Interface replacements in a minibinder against a POTRA domain-containing protein

The target was a POTRA domain-containing protein from Pseudomonadota.

Target sequence: TRAATLALTFDSGPTFTIGALDVSGVRRYPEKIVHDVNPLAAGEIYDAKRITELQRQLQNTPYYASVAIDVADDVARPLDSPIHVKVSEYPYNSVRGGIGYATDTGPHIQGSYTYLDTFGAAWPLSVSGRIDQIQQYGQVQLSMPPGPRAWTNSILASYT

Starting binder sequence: SRGTVFLEILQDSDGEFKPRIYLGEDEDGNPVGPPLAADPASSLVEALEKLLELVEEFEDFLEELVGEEIVELFKEILEEAIEYYKNQ

A model of the two together, with the target as the first chain:
């Protein structure tokens, strides 16, 4: 009983745990991609580094121009705190074209085309080419969307 | 070596043309780094005009990278492209 008077009770404030992932701003690409890329588990103890990792993983995909993540930090309700993810999506198609100069290789022309929804399934496809005084270079790359499945790596064909 | 300058127009499916200047390239020659960018334009001609203005705005800096002759060539190419597409 006198060991009980040494009460080793510590109060470091409430421990926050992660609740549901609430996604907004999805119109073009499957919302499933956001959930599949999410490294967090429900009930996980809140850690700012883990939120940063979620943002980094979303930003590493080709689909989102911006990612904002907000976590409710109500100290009165620290368990199952919702995570709000808001995305801004890139359009399906983009075309780039231009001219340039590099002191090592001289003048060049290059362009590319990107389509982010191949097969209607958010498979990124890119086609690019460059011509300079030394070489001509072309590339076609088709990738699978990211997810909990093992990544099927990109198929890449190039010509020089 | 002194540097790299790449002038680009991006069009995506929102239909706007986005002028950009990249100042670096990776080992494969792809543009890298944050670009100098102008506001989007609703037509190719307007985008080319904005790209020319962007080149003129940063002219001294671009000349440090690739030289005065190359920057003048870029301006001439842009002016000819603008004239060509105005007459389409």
């Amino acid at each position: 009983t006198r060991a009980a008077t040494l009460a080793l009770t510590f109060d470091s404030g409430p421990t926050f745990t992660i609740g549901a992932l609430d996604v907004s701003g999805v119109r073009r690409y499957p919302e499933k991609i956001v959930h599949d890329v999410n490294p967090l588990a429900a009930g996980e103890i809140y850690d700012a580094k883990r939120i940063t990792e979620l943002q980094r993983q979303l930003q590493n995909t080709p689909y989102y121009a911006s990612v904002a993540i907000d976590v409710a930090d109500d100290v009165a309700r620290p368990l199952d705190s919702p995570i709000h993810v808001k995305v801004s999506e890139y359009p399906y198609n983009s075309v780039r074209g231009g001219i340039g100069y590099a002191t090592d290789t001289g003048p060049h022309i290059q362009g590319s085309y990107t389509y982010l929804d191949t097969f209607g399934a958010a498979w990124p496809l890119s086609v690019s080419g460059r011509i300079d005084q030394i070489q001509q270079y072309g590339q076609v790359q088709l990738s699978m969307p990211p997810g909990p499945r093992a990544w099927t790596n990109s198929i890449l064909a190039s010509y020089t | 070596s002194r540097g790299t300058v790449f002038l680009e127009i991006l069009q995506d499916s929102d239909g706007e043309f986005k002028p950009r200047i990249y100042l670096g390239e990776d080992e494969d020659g792809n543009p890298v780094g944050p670009p100098l960018a102008a506001d989007p334009a609703s037509s190719l001609v307007e985008a080319l005009e904005k790209l020319l203005e962007l080149v003129e705005e940063f002219e001294d800096f671009l000349e440090e990278l690739v030289g005065e002759e190359i920057v003048e060539l870029f301006k001439e190419i842009l002016e000819e492209a603008i004239e060509y597409y105005k007459n389409q």

No binder described here was made or assayed, and all structures and binding effects are predictions.

1. When L7M and E8N were put into the binder, predicted affinity held, and the starting design remained the template, the best design so far. Both positions lie in the binder's first strand, which pairs with a target strand. Like leucine, M7 formed a backbone hydrogen bond with target I99 and packed against it. N8 still touched target R96 but gave up the salt bridge, suggesting that this charge pair was dispensable.

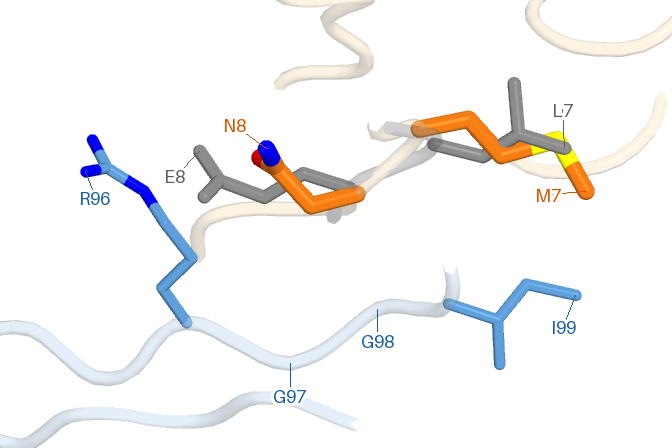
L7M and E8N beside target R96 to I99, with old side chains in gray, new ones in orange and target residues in blue. Here and below, any dashes link polar atoms that lie close in one sampled model; the text follows the consensus of the predictions, so the two can differ.

2. The model suggested that V5A and L10D, both in the first strand, left affinity far lower than before. V5 had paired its backbone with target Y101, and L10 had rested on target S94 and R96. The candidate could not be placed reliably on the target. Alanine and aspartate favor strands less than the residues they replaced, so weaker pairing was a possible cause.

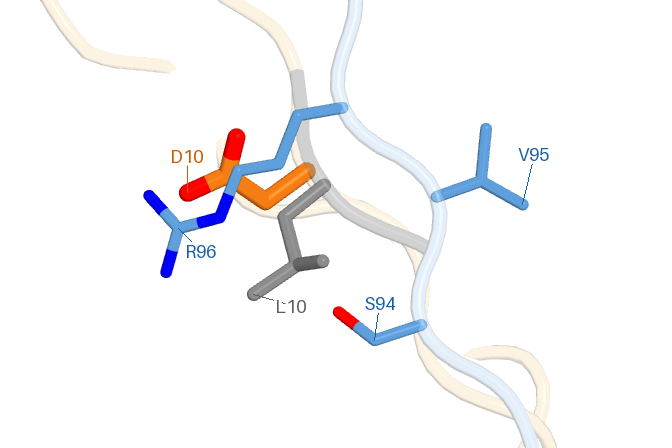
L10D with target S94, V95 and R96.

3. After F6Q, L10I, S13W and F74T, modelled binding fell far below the template's, and no dependable complex emerged. Binder F6 had covered target G98, I99, G100, H108 and Q110, while F74, in the second helix, had lain on I99 and G100. Glycines leave a strand's surface open to large rings, and removing both phenylalanines may have uncovered it. The changes at L10 and at S13, a loop residue bonded to target Y92 and N93, could also have contributed.

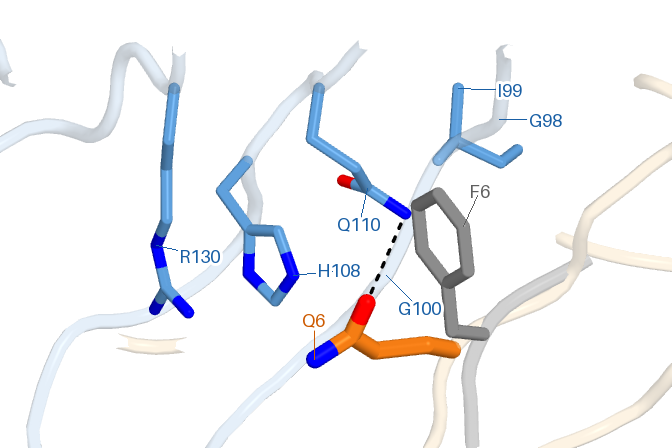
F6Q with target G98 to G100, H108, Q110 and R130.

4. With L10V and V66I in the binder, predicted affinity was about unchanged, and the template was kept. The shorter V10 touched target R96 but no longer S94. In the first helix, I66 packed against target Y101 as valine had. Both sites appeared to accept a modest change in hydrophobic bulk.

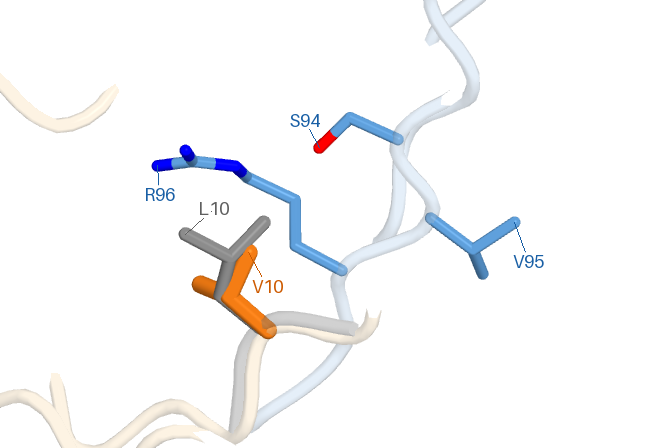
L10V near target S94, V95 and R96.

5. The model indicated that L7F and E8N left affinity far below that of the template, with no trustworthy binding geometry. Because E8N had been tolerated alongside methionine in the first candidate, the comparison implicated phenylalanine at position 7. Its rigid ring may not have fitted where leucine lay against target I99, a residue also contacted by binder F74 and I77.

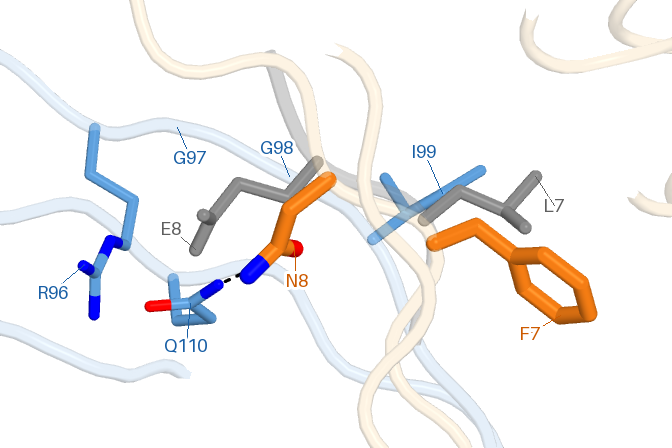
E8N and L7F with target R96 to I99 and Q110.

6. Per the model, binding after G3N and L10E moved upward, and this candidate became the template. N3, in the loop before the first strand, preserved glycine's hydrogen bonds to target T103. E10 packed on target S94 and R96 as leucine had, but brought a negative charge near the arginine, a plausible advantage. Binder R2 also gained contact with target D104, and T4 bonded to the backbone of Y101, although F6 drew away from G98 to G100. Neither replacement could be credited alone.

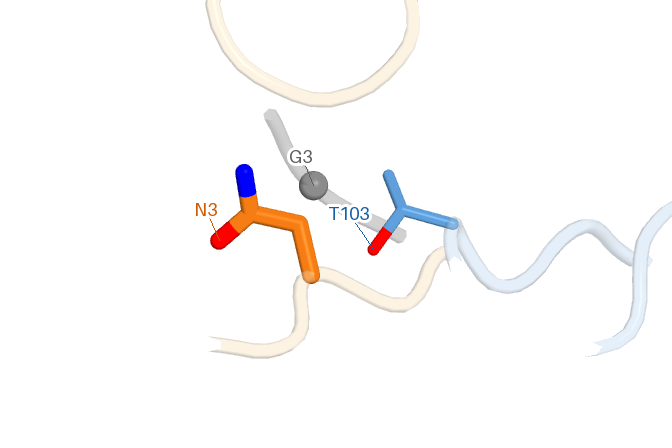
G3N beside target T103.

7. Introducing V5S, F6M, L7V and E8M into the first strand lowered predicted affinity. The backbone bonds to target Y101 and I99 survived, so the cost probably lay with the side chains. M6 touched target G100 and H108 but lost phenylalanine's contact with Q110. M8 spread over target R96, G97, G98 and Q110, without glutamate's salt bridge to R96 or hydrogen bond to Q110. The loss could not be assigned to one replacement.

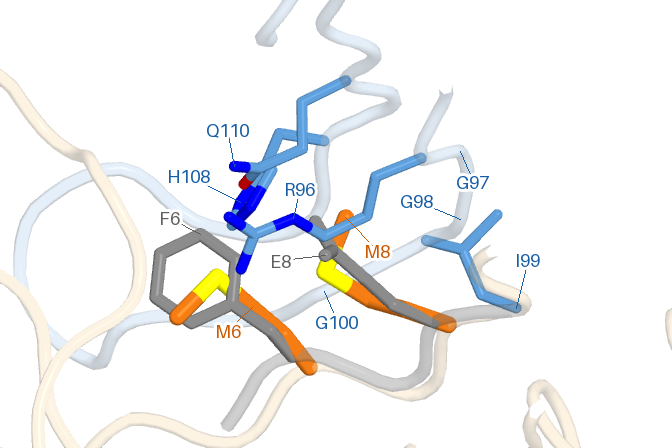
E8M and F6M with target R96 to G100, H108 and Q110.

8. In the model, E8L and Y22V left affinity about where it was, and neither was retained. L8 packed against target R96 without a salt bridge. V22, in the second strand, scarcely reached that arginine, to which tyrosine had hydrogen bonded. Both polar interactions thus seemed expendable, perhaps because exposed groups can bond to water instead.

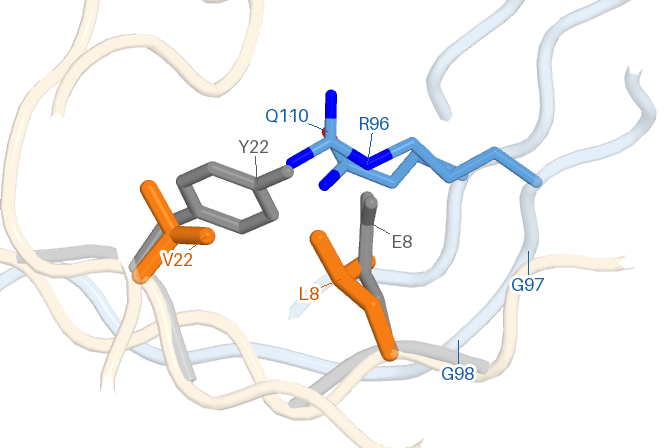
E8L and Y22V with target R96 to G98 and Q110.

9. Following N3Q, L7R, S13G and E25R, computed binding dropped far beneath the template's, and the candidate's placement was uncertain. R7 put a charge where leucine had packed on target I99, and R25 turned a loop's salt bridge with target R130 into a potential repulsion. Either could have been costly. Positions 3 and 13 had bonded through their backbones to target T103 and N93, and glycine may have loosened the latter pairing.

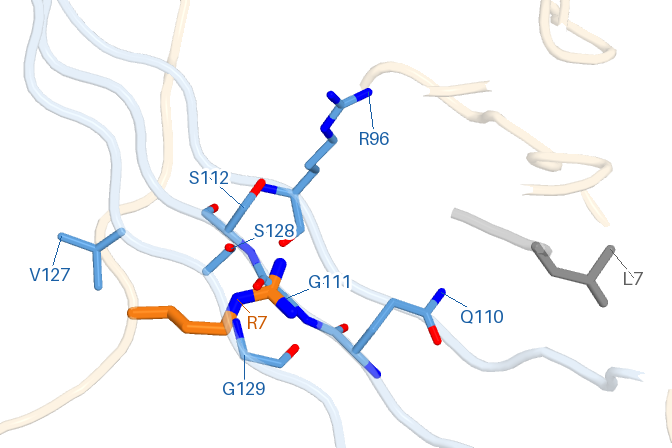
L7R, laid onto the earlier design's pose, with target R96, Q110 to S112 and V127 to G129.

10. When N3G, T4V, E10D and S13D were introduced, predicted affinity held, so the template stood. G3 kept the bonds to target T103, while V4 stayed on A102 but lost threonine's bond to Y101. D10 formed a salt bridge with target R96, and D13 made further contacts with P91, Y92 and N93, without net benefit. Aspartate was therefore acceptable at position 10 here, which cast some suspicion on V5A in the second candidate.

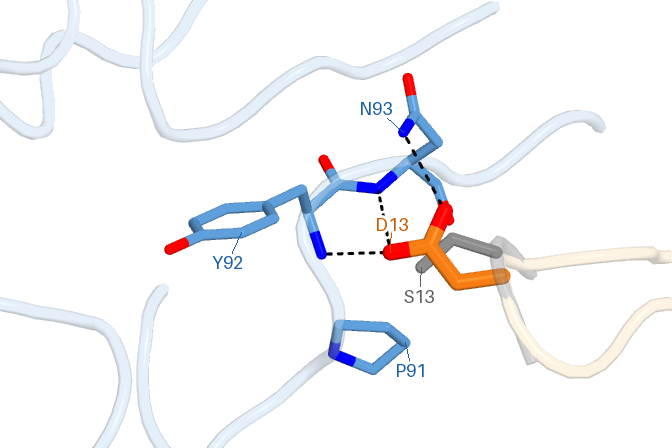
S13D with target P91, Y92 and N93.

11. The model suggested that R2E, E8I, I9M and I70L left affinity lower than before. Binder R2 had formed a salt bridge with target D104, whereas E2 carried the same charge as that aspartate and hardly touched it. I8 lost the salt bridge to target R96, as the tolerated L8 had. M9 kept its backbone bond to target G97, and the helical L70 still met Y101. Charge reversal at position 2 was a plausible but unproven cause.

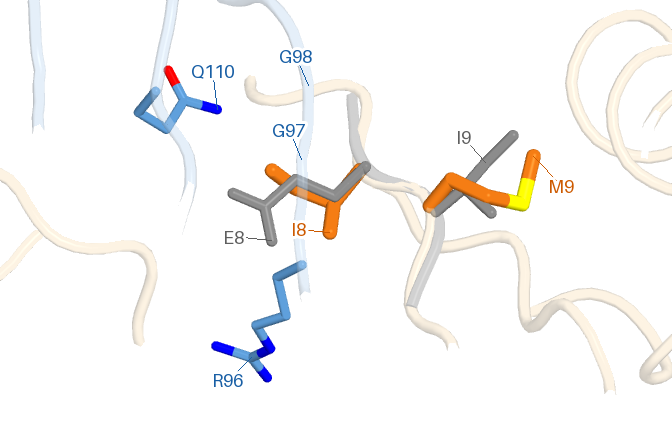
E8I and I9M with target R96 to G98 and Q110.

12. Modelled binding after T4V and D28N rose above the template's, and both were carried forward. V4 packed on the small, nonpolar target A102, giving up threonine's hydrogen bond but offering a residue well suited to a strand. In a binder loop, D28 had packed on target Q139, whereas the neutral N28 only grazed Y137, Q139 and L156. Binder F6 regained target G98 and I99, and G29 bonded to Q110. Since T4V had also appeared in the unimproved tenth candidate, its own share was unclear.

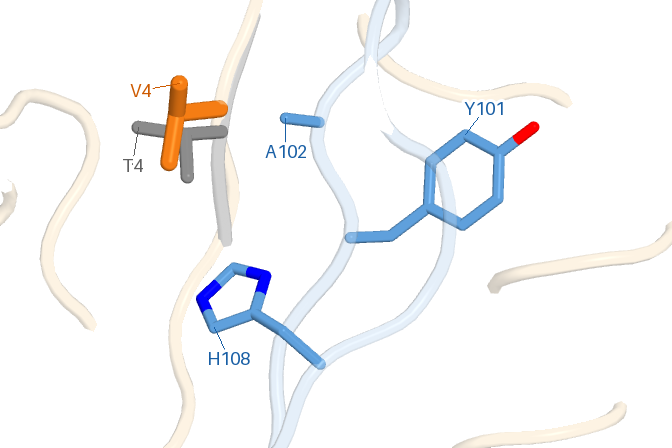
T4V with target Y101, A102 and H108.

13. With F6L, L7P, E8A and E25K in the binder, predicted affinity fell sharply. P7 retained a backbone bond to target I99 but no longer packed on it, and proline, lacking an amide hydrogen, is poorly suited to strand pairing. K25 found a salt bridge with target D104 but placed a positive charge beside R130, its predecessor's partner. L6 still lay over target G98 and I99, and A8 still touched R96, making positions 7 and 25 the likelier causes.

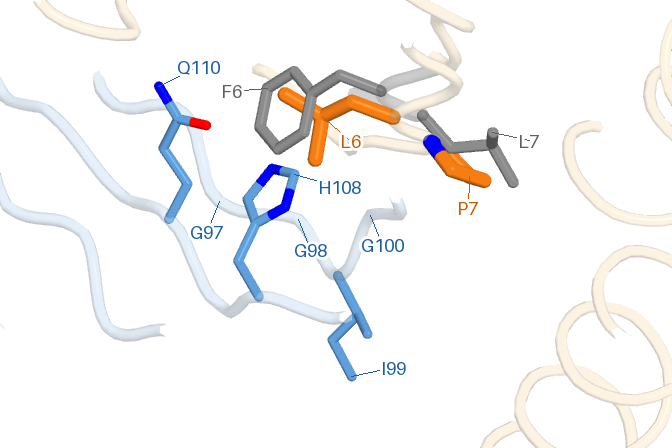
F6L and L7P with target G97 to G100, H108 and Q110.

14. According to the model, R2H and L73K left affinity where it was, and the template was unchanged. H2 exchanged the salt bridge with target D104 for a hydrogen bond and removed a positive charge from near target R130, effects that may have offset each other. Position 73, in the second helix, made no lasting target contact as either residue.

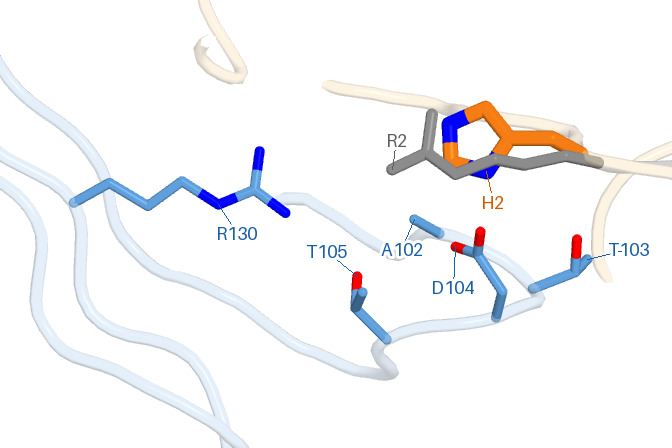
R2H with target A102 to T105 and R130.

15. Per the model, binding after R2H, Q11L, D12N and S43T moved upward, giving a new template. H2 again bonded to target D104. In the first strand, L11 kept the backbone bond to target V95 and N12 the packing on P91 and S94, while T43 lay in a loop without steady target contact. Binder S1 and G29 gained bonds to target T103 and R130, but had also done so in the previous candidate. The contacts therefore did not explain the gain, although the comparison pointed toward the replacements accompanying R2H.

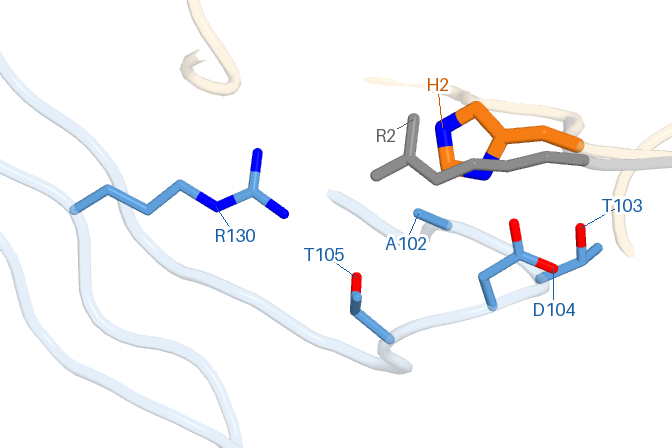
R2H beside target A102, T103, D104, T105 and R130.

16. When N3K and I70V were added, predicted affinity held, and neither was adopted. K3 maintained the bonds to target T103 and also packed against it, while the smaller V70 still reached target Y101. Position 3 bonded through its backbone, which probably explained why glycine, asparagine and lysine were all accommodated.

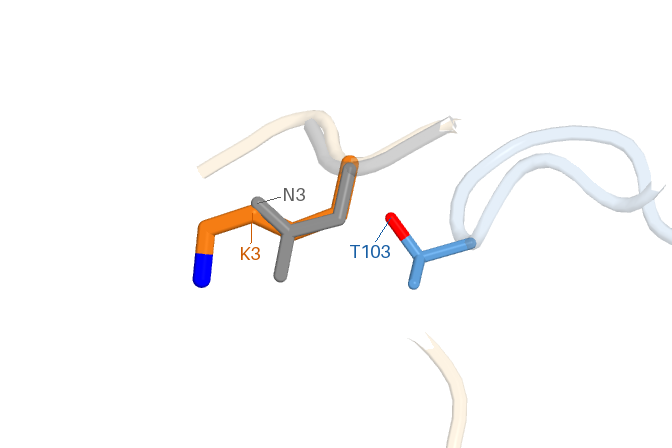
N3K next to target T103.

17. The model indicated that F6S, E8D, G29D and I70L left affinity lower than the template's. S6 bonded to target H108 but abandoned the ring's packing on G98, I99 and Q110. D29 lost glycine's backbone bonds to target Q110, R130 and Y137 and, despite a new bond to Q135, sat near the like-charged D132. D8 preserved the salt bridge to target R96, and L70 stayed on Y101. The lost interactions at positions 6 and 29 offered the readiest explanation.

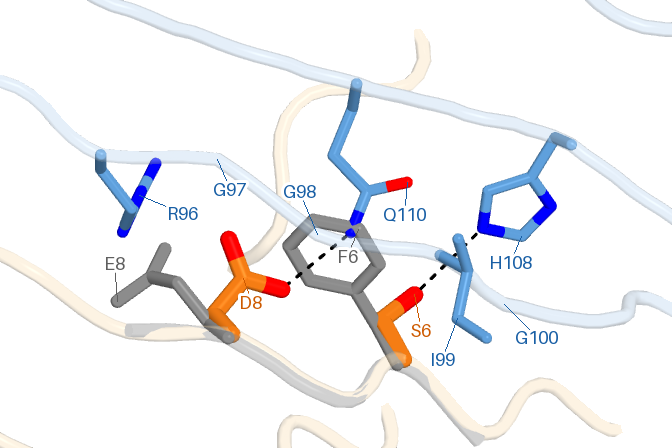
F6S and E8D with target R96 to G100, H108 and Q110.

The best design overall was the fifteenth candidate, which carried R2H, G3N, T4V, L10E, Q11L, D12N, D28N and S43T. It was predicted to bind far better than the starting design, through a confidently modelled interface.

Final binder sequence: SHNVVFLEIELNSDGEFKPRIYLGEDENGNPVGPPLAADPASTLVEALEKLLELVEEFEDFLEELVGEEIVELFKEILEEAIEYYKNQ

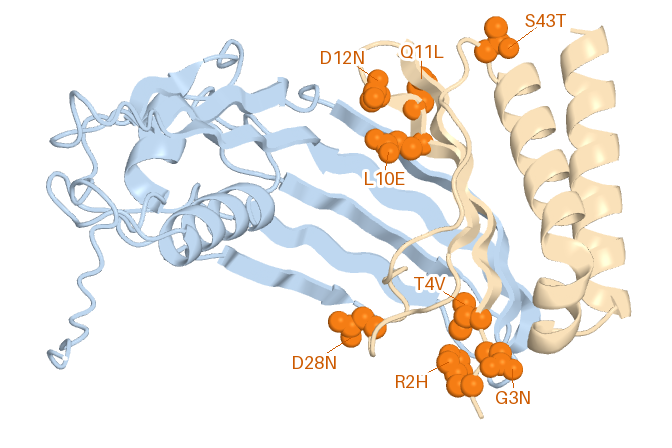
The final complex, with the target in pale blue, the binder in pale orange and side chains differing from the start as orange spheres.

For this target, the predictions favored an unbroken strand pairing, with the backbone of binder positions 3, 5, 7, 9, 11 and 13 bonded along the target from T103 to N93. They favored phenylalanine at position 6 over target G98 and I99, leucine or methionine at 7 against I99, and valine at 4 and 5. Hydrophobic helix residues at 66, 70, 74 and 77 completed the cover of target I99 to Y101. Around this core, the preferred design placed glutamates at 8 and 10 by target R96, although position 8 also accepted neutral residues. It had histidine at 2 by target D104, glutamate at 25 opposite R130, and glycine at 29 bonding through its backbone to Q110, R130 and Y137.

The predictions argued most directly against phenylalanine at position 7. Proline or arginine there, any replacement of F6, a positive charge at 25, and an acidic residue at 2 or 29 also accompanied weaker computed binding, though always together with other replacements.